# Shaping a minibinder for a DUF192 protein

The target is a DUF192 domain-containing protein from Maricaulis. Its binding site consists mostly of loops, with a short stretch of strand and part of a helix.

Target sequence: MRTLILSSLLALGLAAAVSAQQAASPIVSDPTAQDAAISFGGPEPVRFVTATGDEHVIMAEIAATPEQQQRGLMWRDSIEPGTGMLFQYVPAEPASMWMRNTLVDLDILYVNEAGRIVKIIAYAQAESRRSLSSEATVSGVIELGAGQAIAMGLRPGDRVYHPFFPEEAAAELTEPDMDAAQEAPEEAQ

Starting binder, a helical 63-residue minibinder: MRLTEEFFELAERREGNSEELSDLFNEFLDKYGDEFSNEEMAEIAKVYEEAAAEIRKEERRRR

Here is the predicted structure of the unmutated complex.
Amino acid sequence: MRTLILSSLLALGLAAAVSAQQAASPIVSDPTAQDAAISFGGPEPVRFVTATGDEHVIMAEIAATPEQQQRGLMWRDSIEPGTGMLFQYVPAEPASMWMRNTLVDLDILYVNEAGRIVKIIAYAQAESRRSLSSEATVSGVIELGAGQAIAMGLRPGDRVYHPFFPEEAAAELTEPDMDAAQEAPEEAQ
Amino acid sequence: MRLTEEFFELAERREGNSEELSDLFNEFLDKYGDEFSNEEMAEIAKVYEEAAAEIRKEERRRR
Repeated sequence: MRTLILSSLLALGLAAAVSAQQAASPIVSDPTAQDAAISFGGPEPVRFVTATGDEHVIMAEIAATPEQQQRGLMWRDSIEPGTGMLFQYVPAEPASMWMRNTLVDLDILYVNEAGRIVKIIAYAQAESRRSLSSEATVSGVIELGAGQAIAMGLRPGDRVYHPFFPEEAAAELTEPDMDAAQEAPEEAQ
Repeated sequence: MRLTEEFFELAERREGNSEELSDLFNEFLDKYGDEFSNEEMAEIAKVYEEAAAEIRKEERRRR
């Protein structure tokens, strides 16, 4: 009668499972708490192209998960020029940003699914509790240190290049140069 | 043109609160931003920043 000895090995398996459950629970209960341990994606290059053809690259941390998006740039003492955060929304939705727990002023760029800036809020005020709405469906929000958007000459309509924005390839938006070139030589004379 | 005057008048007085100045600046950018070069916009932003710094200094003194 040795059947009871085999039951003891199953108890060890259950203890391991309980330990795994406890280790998973307490990691991030409030991502907005000052001491919360939030890891962001990136930093990754984000390239801006203005209507005048000027190009600027920033290195953006990535906020893709709800916890990362809730945290954002809260509690940062400064935002180094040439850096920022790209918030990624899937699916695209109207975005509401706020400056609660944000210790520095920011520029906020709202970007549509095509990778175009549709709205800029310059100098969003540190610690403001007002909701700052995109007022439109966007897929990305880029936050920069205040003044950086104007320093880069960014305007609504400007292009944002990053793999998150798989835009209508610029080639499809390019006019048919062959038609213009062919007509221009014949018609000029 | 009224929003342009409102922004510059508020910035020149260096009074009121910082959120009001920021709101007027963003309304100015939305309506008139395309009429200015990048260099002109940088100069206008400097006007904003100087006014905002003075207004925040005054806000801290009142508290």

All structures and binding effects here are model predictions, and experiments might show something different. Residues numbered above 100 belong to the target, and the rest to the binder. Each candidate modifies the running best, initially the starting design, and is compared with it.

## Candidate 1

What happens when the second helix takes two larger side chains, Asp23 to Glu and Phe25 to Trp?

Result: The candidate ranks worse. Glu23 preserves the salt bridge to target Arg130. Trp25 still rests against Tyr123 and Ile150 and hydrogen-bonds to the Ala122 backbone, but binder Ser22 loses its bond to the Tyr123 backbone. The bigger ring may unsettle its neighbours.

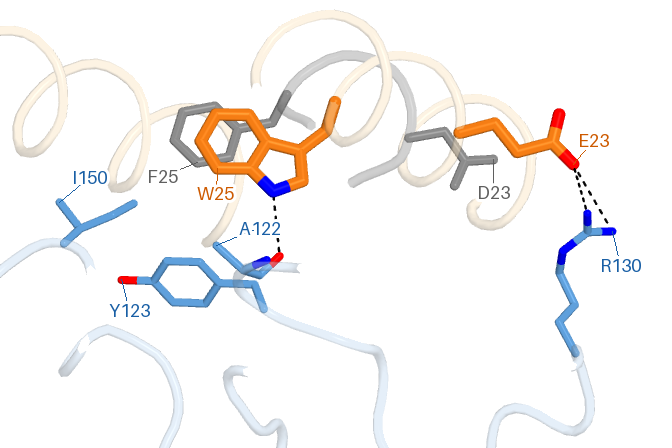
Phe25 to Trp and Asp23 to Glu, with old side chains gray, new ones orange, and target Ala122, Tyr123, Arg130 and Ile150 blue. These views use one predicted model apiece and draw its polar contacts as dashes; only those that persist from model to model count as bonds in the text.

## Candidate 2

How does the binder respond to Glu19 to Ser, Leu29 to Gln, Phe36 to Tyr and Glu49 to Pro?

Result: It scores far below the running best. No reliable bound arrangement emerges, so explanations are tentative. Serine cannot reproduce Glu19's salt bridge to target Arg130. Proline cannot make Glu49's hydrogen bond to Tyr123 and may distort the third helix.

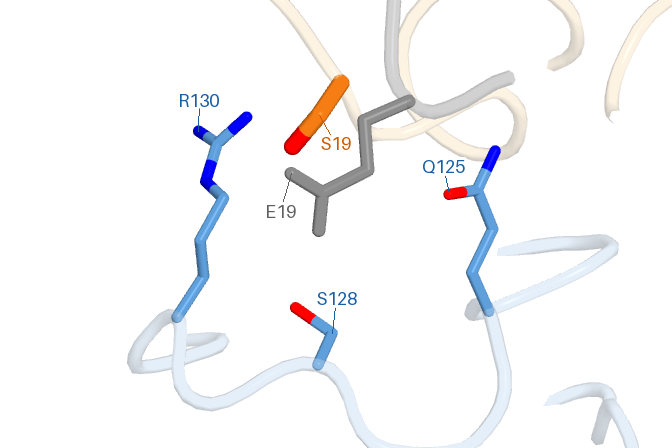
Glu19 to Ser, with target Gln125, Ser128 and Arg130.

## Candidate 3

What follows from Asn26 to Met in the second helix and Phe36 to Glu in the adjoining loop?

Result: This pair ranks worse. Met26 keeps contact with target Ile121 but lacks the amide that bonded to the Ala122 backbone, a plausible cost. Position 36 bonds to Arg155 through its own backbone, so glutamate retains that link.

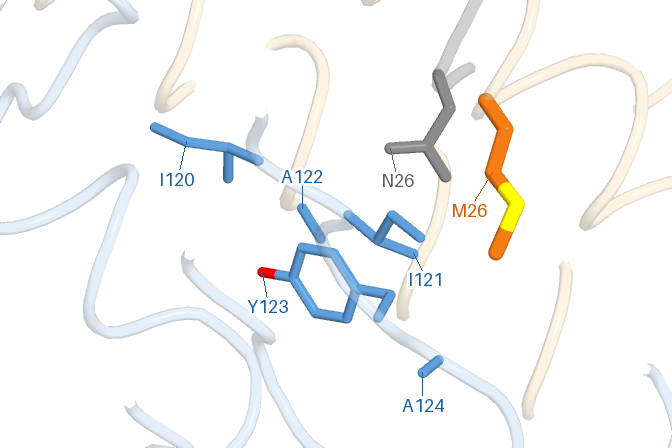
Asn26 to Met, beside target residues Ile120 through Ala124.

## Candidate 4

What about Ser37 to Tyr in the loop and Ala42 to Trp in the third helix?

Result: The candidate falls far below the running best. Trp42 bonds to the target's Ile150 backbone and touches Ala151, while Tyr37 finds no lasting partner. Meanwhile, Ala45 leaves Ile150, and the bonds from Ser22 to Tyr123 and Phe36 to Arg155 disappear. The added bulk may displace existing contacts.

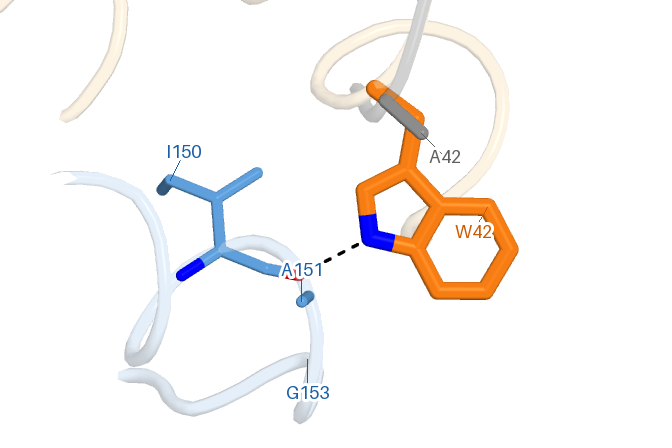
Ala42 to Trp, near target Ile150, Ala151 and Gly153.

## Candidate 5

How do two small trims, Glu19 to Asp and Tyr48 to Phe, compare?

Result: Together they rank worse. Asp19 still engages target Ser128 and Arg130. Phe48, in the third helix, stays against Tyr123 but has no hydroxyl to bond with Gln125, and Ser18 also loses its bond to Gln125. Leaving that polar side chain with fewer partners may be the cost.

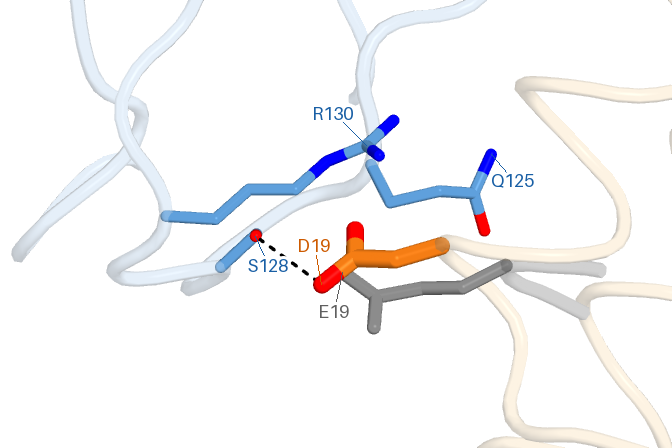
Glu19 to Asp, with target Gln125, Ser128 and Arg130.

## Candidate 6

What if two aromatic rings go, through Phe25 to Leu and Phe36 to Met?

Result: The candidate scores above the starting design and becomes the running best. Leu25 keeps contact with target Tyr123 but gives up Ala122 and Ile150, while Met36 retains the backbone bond to Arg155. Ser22 and Gly33 lose hydrogen bonds, but Met41 now meets Ile150 and Ala45 meets Tyr123. Slimmer side chains may let the third helix settle closer, although neither replacement is tested alone.

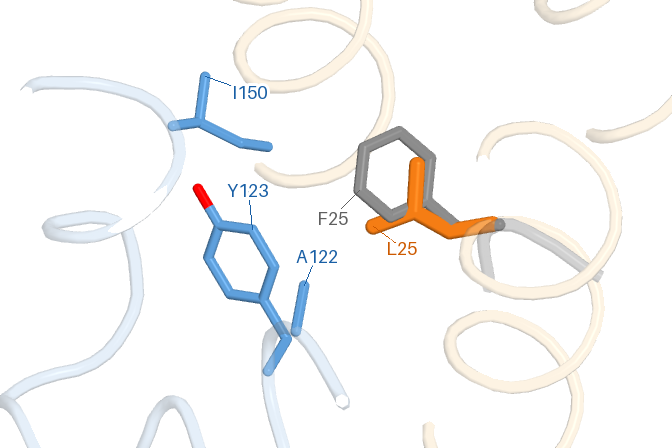
Phe25 to Leu, with target Ala122, Tyr123 and Ile150.

## Candidate 7

Where do Leu25 to Ala and Ala42 to Pro lead?

Result: They rank far worse. Ala25 no longer holds target Tyr123, and Ala45 loses that ring too. Pro42, like the alanine before it, only grazes Ile150. Both lost nonpolar contact and proline's strain on a helix could contribute.

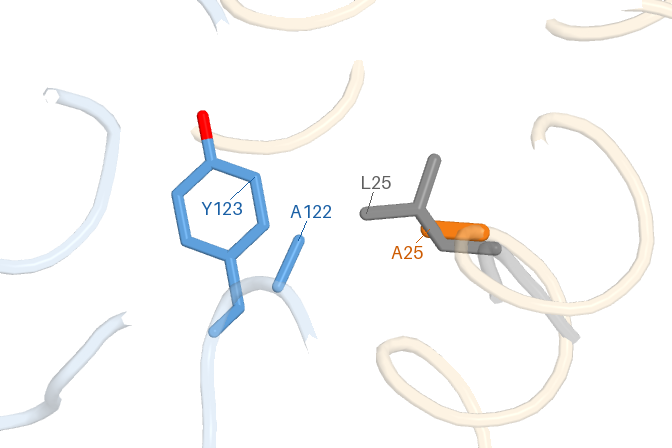
Leu25 to Ala, beside target Ala122 and Tyr123.

## Candidate 8

What comes of combining Glu19 to Asp, Glu20 to Asp, Ala42 to Ile and Ala52 to Leu?

Result: This candidate ranks better, and all four replacements join the running best. Asp19 keeps its bonds to target Ser128 and Arg130, and Asp20 forms a salt bridge to Arg130 that Glu20 did not. Ser22 now bonds to the backbone of Ala122 and Tyr123. Ile42 only brushes Ile150, as Leu52 does Asp105 and Gln125. More negative charge near the arginine is a reasonable explanation, but credit cannot be divided.

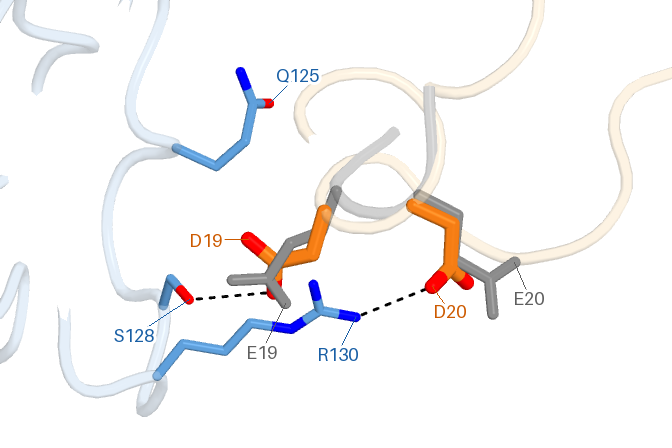
Glu19 to Asp and Glu20 to Asp, with target Gln125, Ser128 and Arg130.

## Candidate 9

What is the effect of Asn17 to His, in a loop, and Asn38 to Gly, in the third helix?

Result: The pair scores below the running best. Position 17 goes from a faint contact with target Arg130 to none that persists. Gly38 loses asparagine's hydrogen bond to Arg155, probably the larger cost, and glycine also tends to loosen helices.

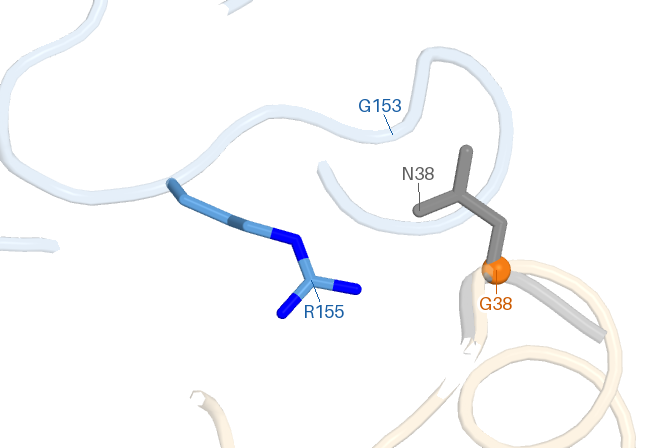
Asn38 to Gly, near target Gly153 and Arg155.

## Candidate 10

How does the design fare with Asn26 to Asp and Glu49 to Met?

Result: It ranks far worse. Asp26 keeps the bond to the target's Ala122 backbone but loses close packing with that residue. Met49 lies against Tyr123 without glutamate's hydrogen bond. That loss may matter, as may placing a charge beside nonpolar Ile121.

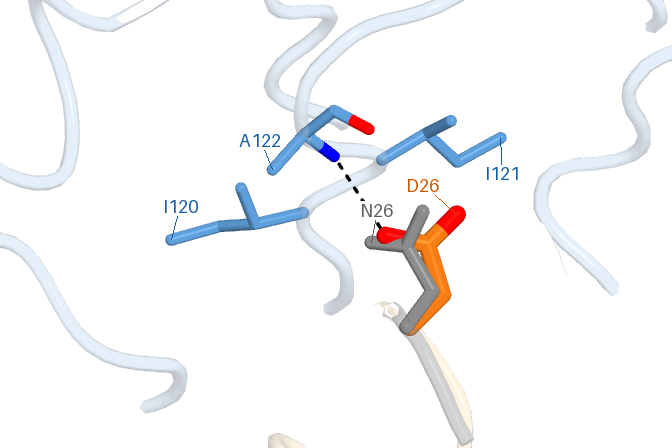
Asn26 to Asp, with target Ile120, Ile121 and Ala122.

## Candidate 11

What do Asp20 to Glu and Asn26 to Ile bring?

Result: They put the candidate far below the running best. Both Glu20 and Asp19 lose their salt bridges to target Arg130. Nonpolar Ile26 only skims Ile121 and cannot bond to the Ala122 backbone, which Ser22 also releases. Two polar anchors appear to weaken together.

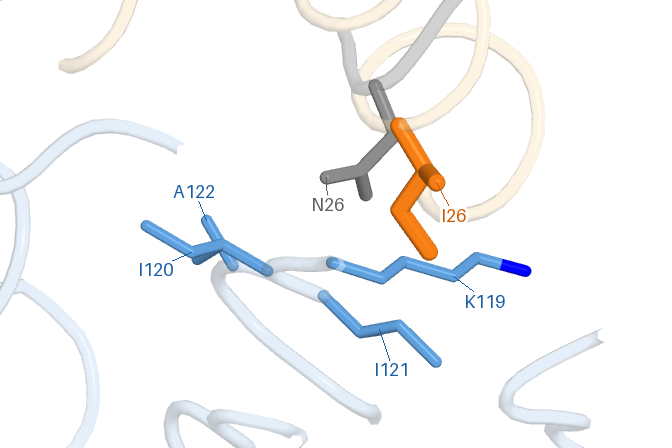
Asn26 to Ile, with target Lys119, Ile120, Ile121 and Ala122.

## Candidate 12

What happens when Asp23 to Val accompanies Asn26 to Asp?

Result: The candidate ranks worse. Val23 touches target Arg130 but cannot pair with its charge. This time Asp26 loses the Ala122 bond and merely grazes Ile120, and Ser22 also lets go of Ala122. Either replacement could be responsible.

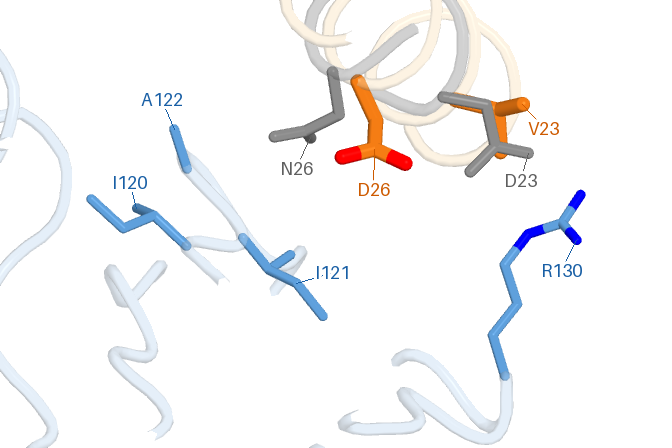
Asn26 to Asp and Asp23 to Val, with target Ile120, Ile121, Ala122 and Arg130.

## Candidate 13

How do Leu10 to Glu, in the first helix, and Asp19 to Glu compare?

Result: The candidate ranks about level with the running best, which stays unchanged. Position 10 has no stable contact with the target either way. Glu19 makes the same bonds to Ser128 and Arg130 and also reaches Gln125, suggesting that either acid serves here.

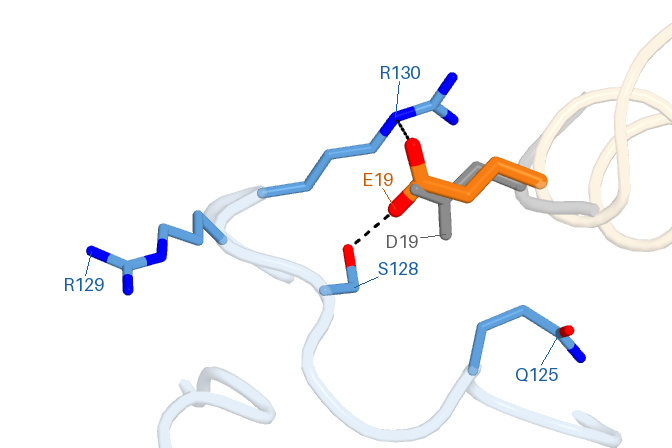
Asp19 to Glu, with target Gln125, Ser128, Arg129 and Arg130.

## Candidate 14

What results from Asn26 to Thr and Ser37 to Ala?

Result: The pair ranks far worse. Thr26 keeps the target's Ile121 contact and Ala122 backbone bond, but packs less against Ala122, and Asp20 loses its salt bridge to Arg130. Position 37 remains marginal. Threonine's branched shape may fit poorly, though the contacts do not fully explain so large a drop.

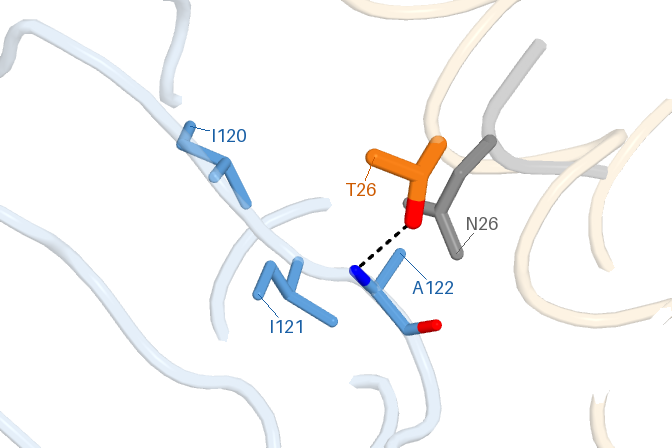
Asn26 to Thr, with target Ile120, Ile121 and Ala122.

## Candidate 15

How does the binder fare with Asp20 to Leu, Asp23 to Leu, Ser37 to Lys and Arg56 to Lys?

Result: It scores below the running best. Both leucines give up salt bridges to target Arg130, the likeliest cost. Lys37 hardly reaches Arg155, while Lys56, in the third helix, preserves arginine's salt bridge to Asp105 and hydrogen bond to Gln125.

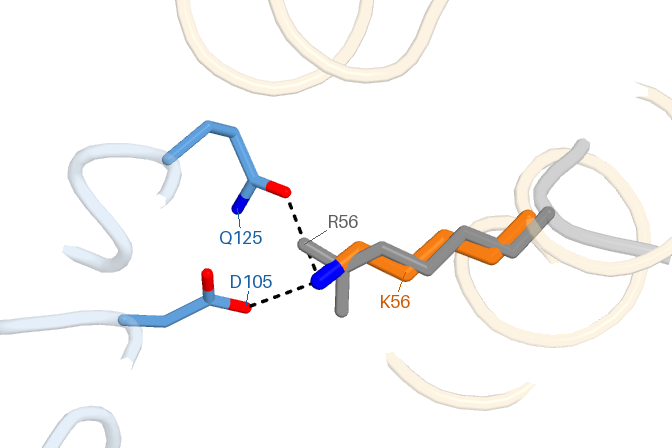
Arg56 to Lys, with target Asp105 and Gln125.

## What this target wants

Candidate 8 is the overall best and ranks better than the start. It carries Asp19, Asp20, Leu25, Met36, Ile42 and Leu52, and its interface is predicted with confidence.

Final sequence: MRLTEEFFELAERREGNSDDLSDLLNEFLDKYGDEMSNEEMIEIAKVYEEALAEIRKEERRRR

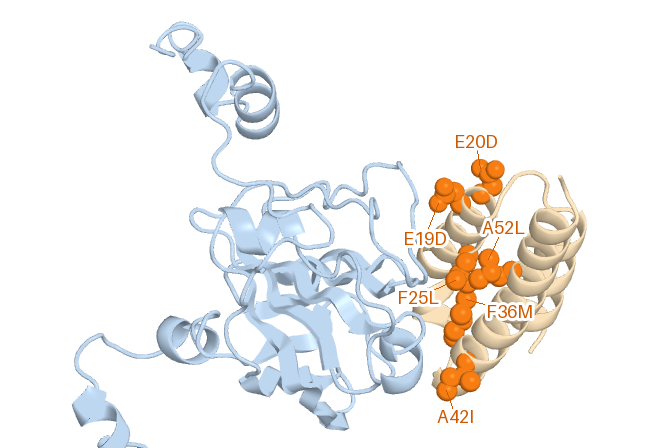
The whole final complex, with the target pale blue, the binder pale orange and side chains that differ from the start as orange spheres.

The predictions favor acids around target Arg130: Asp or Glu at binder position 19, and Asp at 20 and 23. They favor Asn26 against Ile121 and Ala122, with Ser22 bonding to the nearby backbone. Every candidate that replaces Asn26 ranks worse, though each carries another replacement too.

Around target Tyr123 and Ile150, the favored surface is nonpolar and moderate in size, made of Leu25, Met41 and Ala45. Polar partners border it: Glu49 for Tyr123, Ser18 and Tyr48 for Gln125, a positive charge at 56 for Asp105, and Asn38 and the backbone at 33 and 36 for Arg155.

Since the replacements come in groups, the cautions are inferences. The predictions argue against proline in the third helix, tryptophan at 25 or 42, alanine at 25, and trading these polar partners for side chains that cannot make their bonds.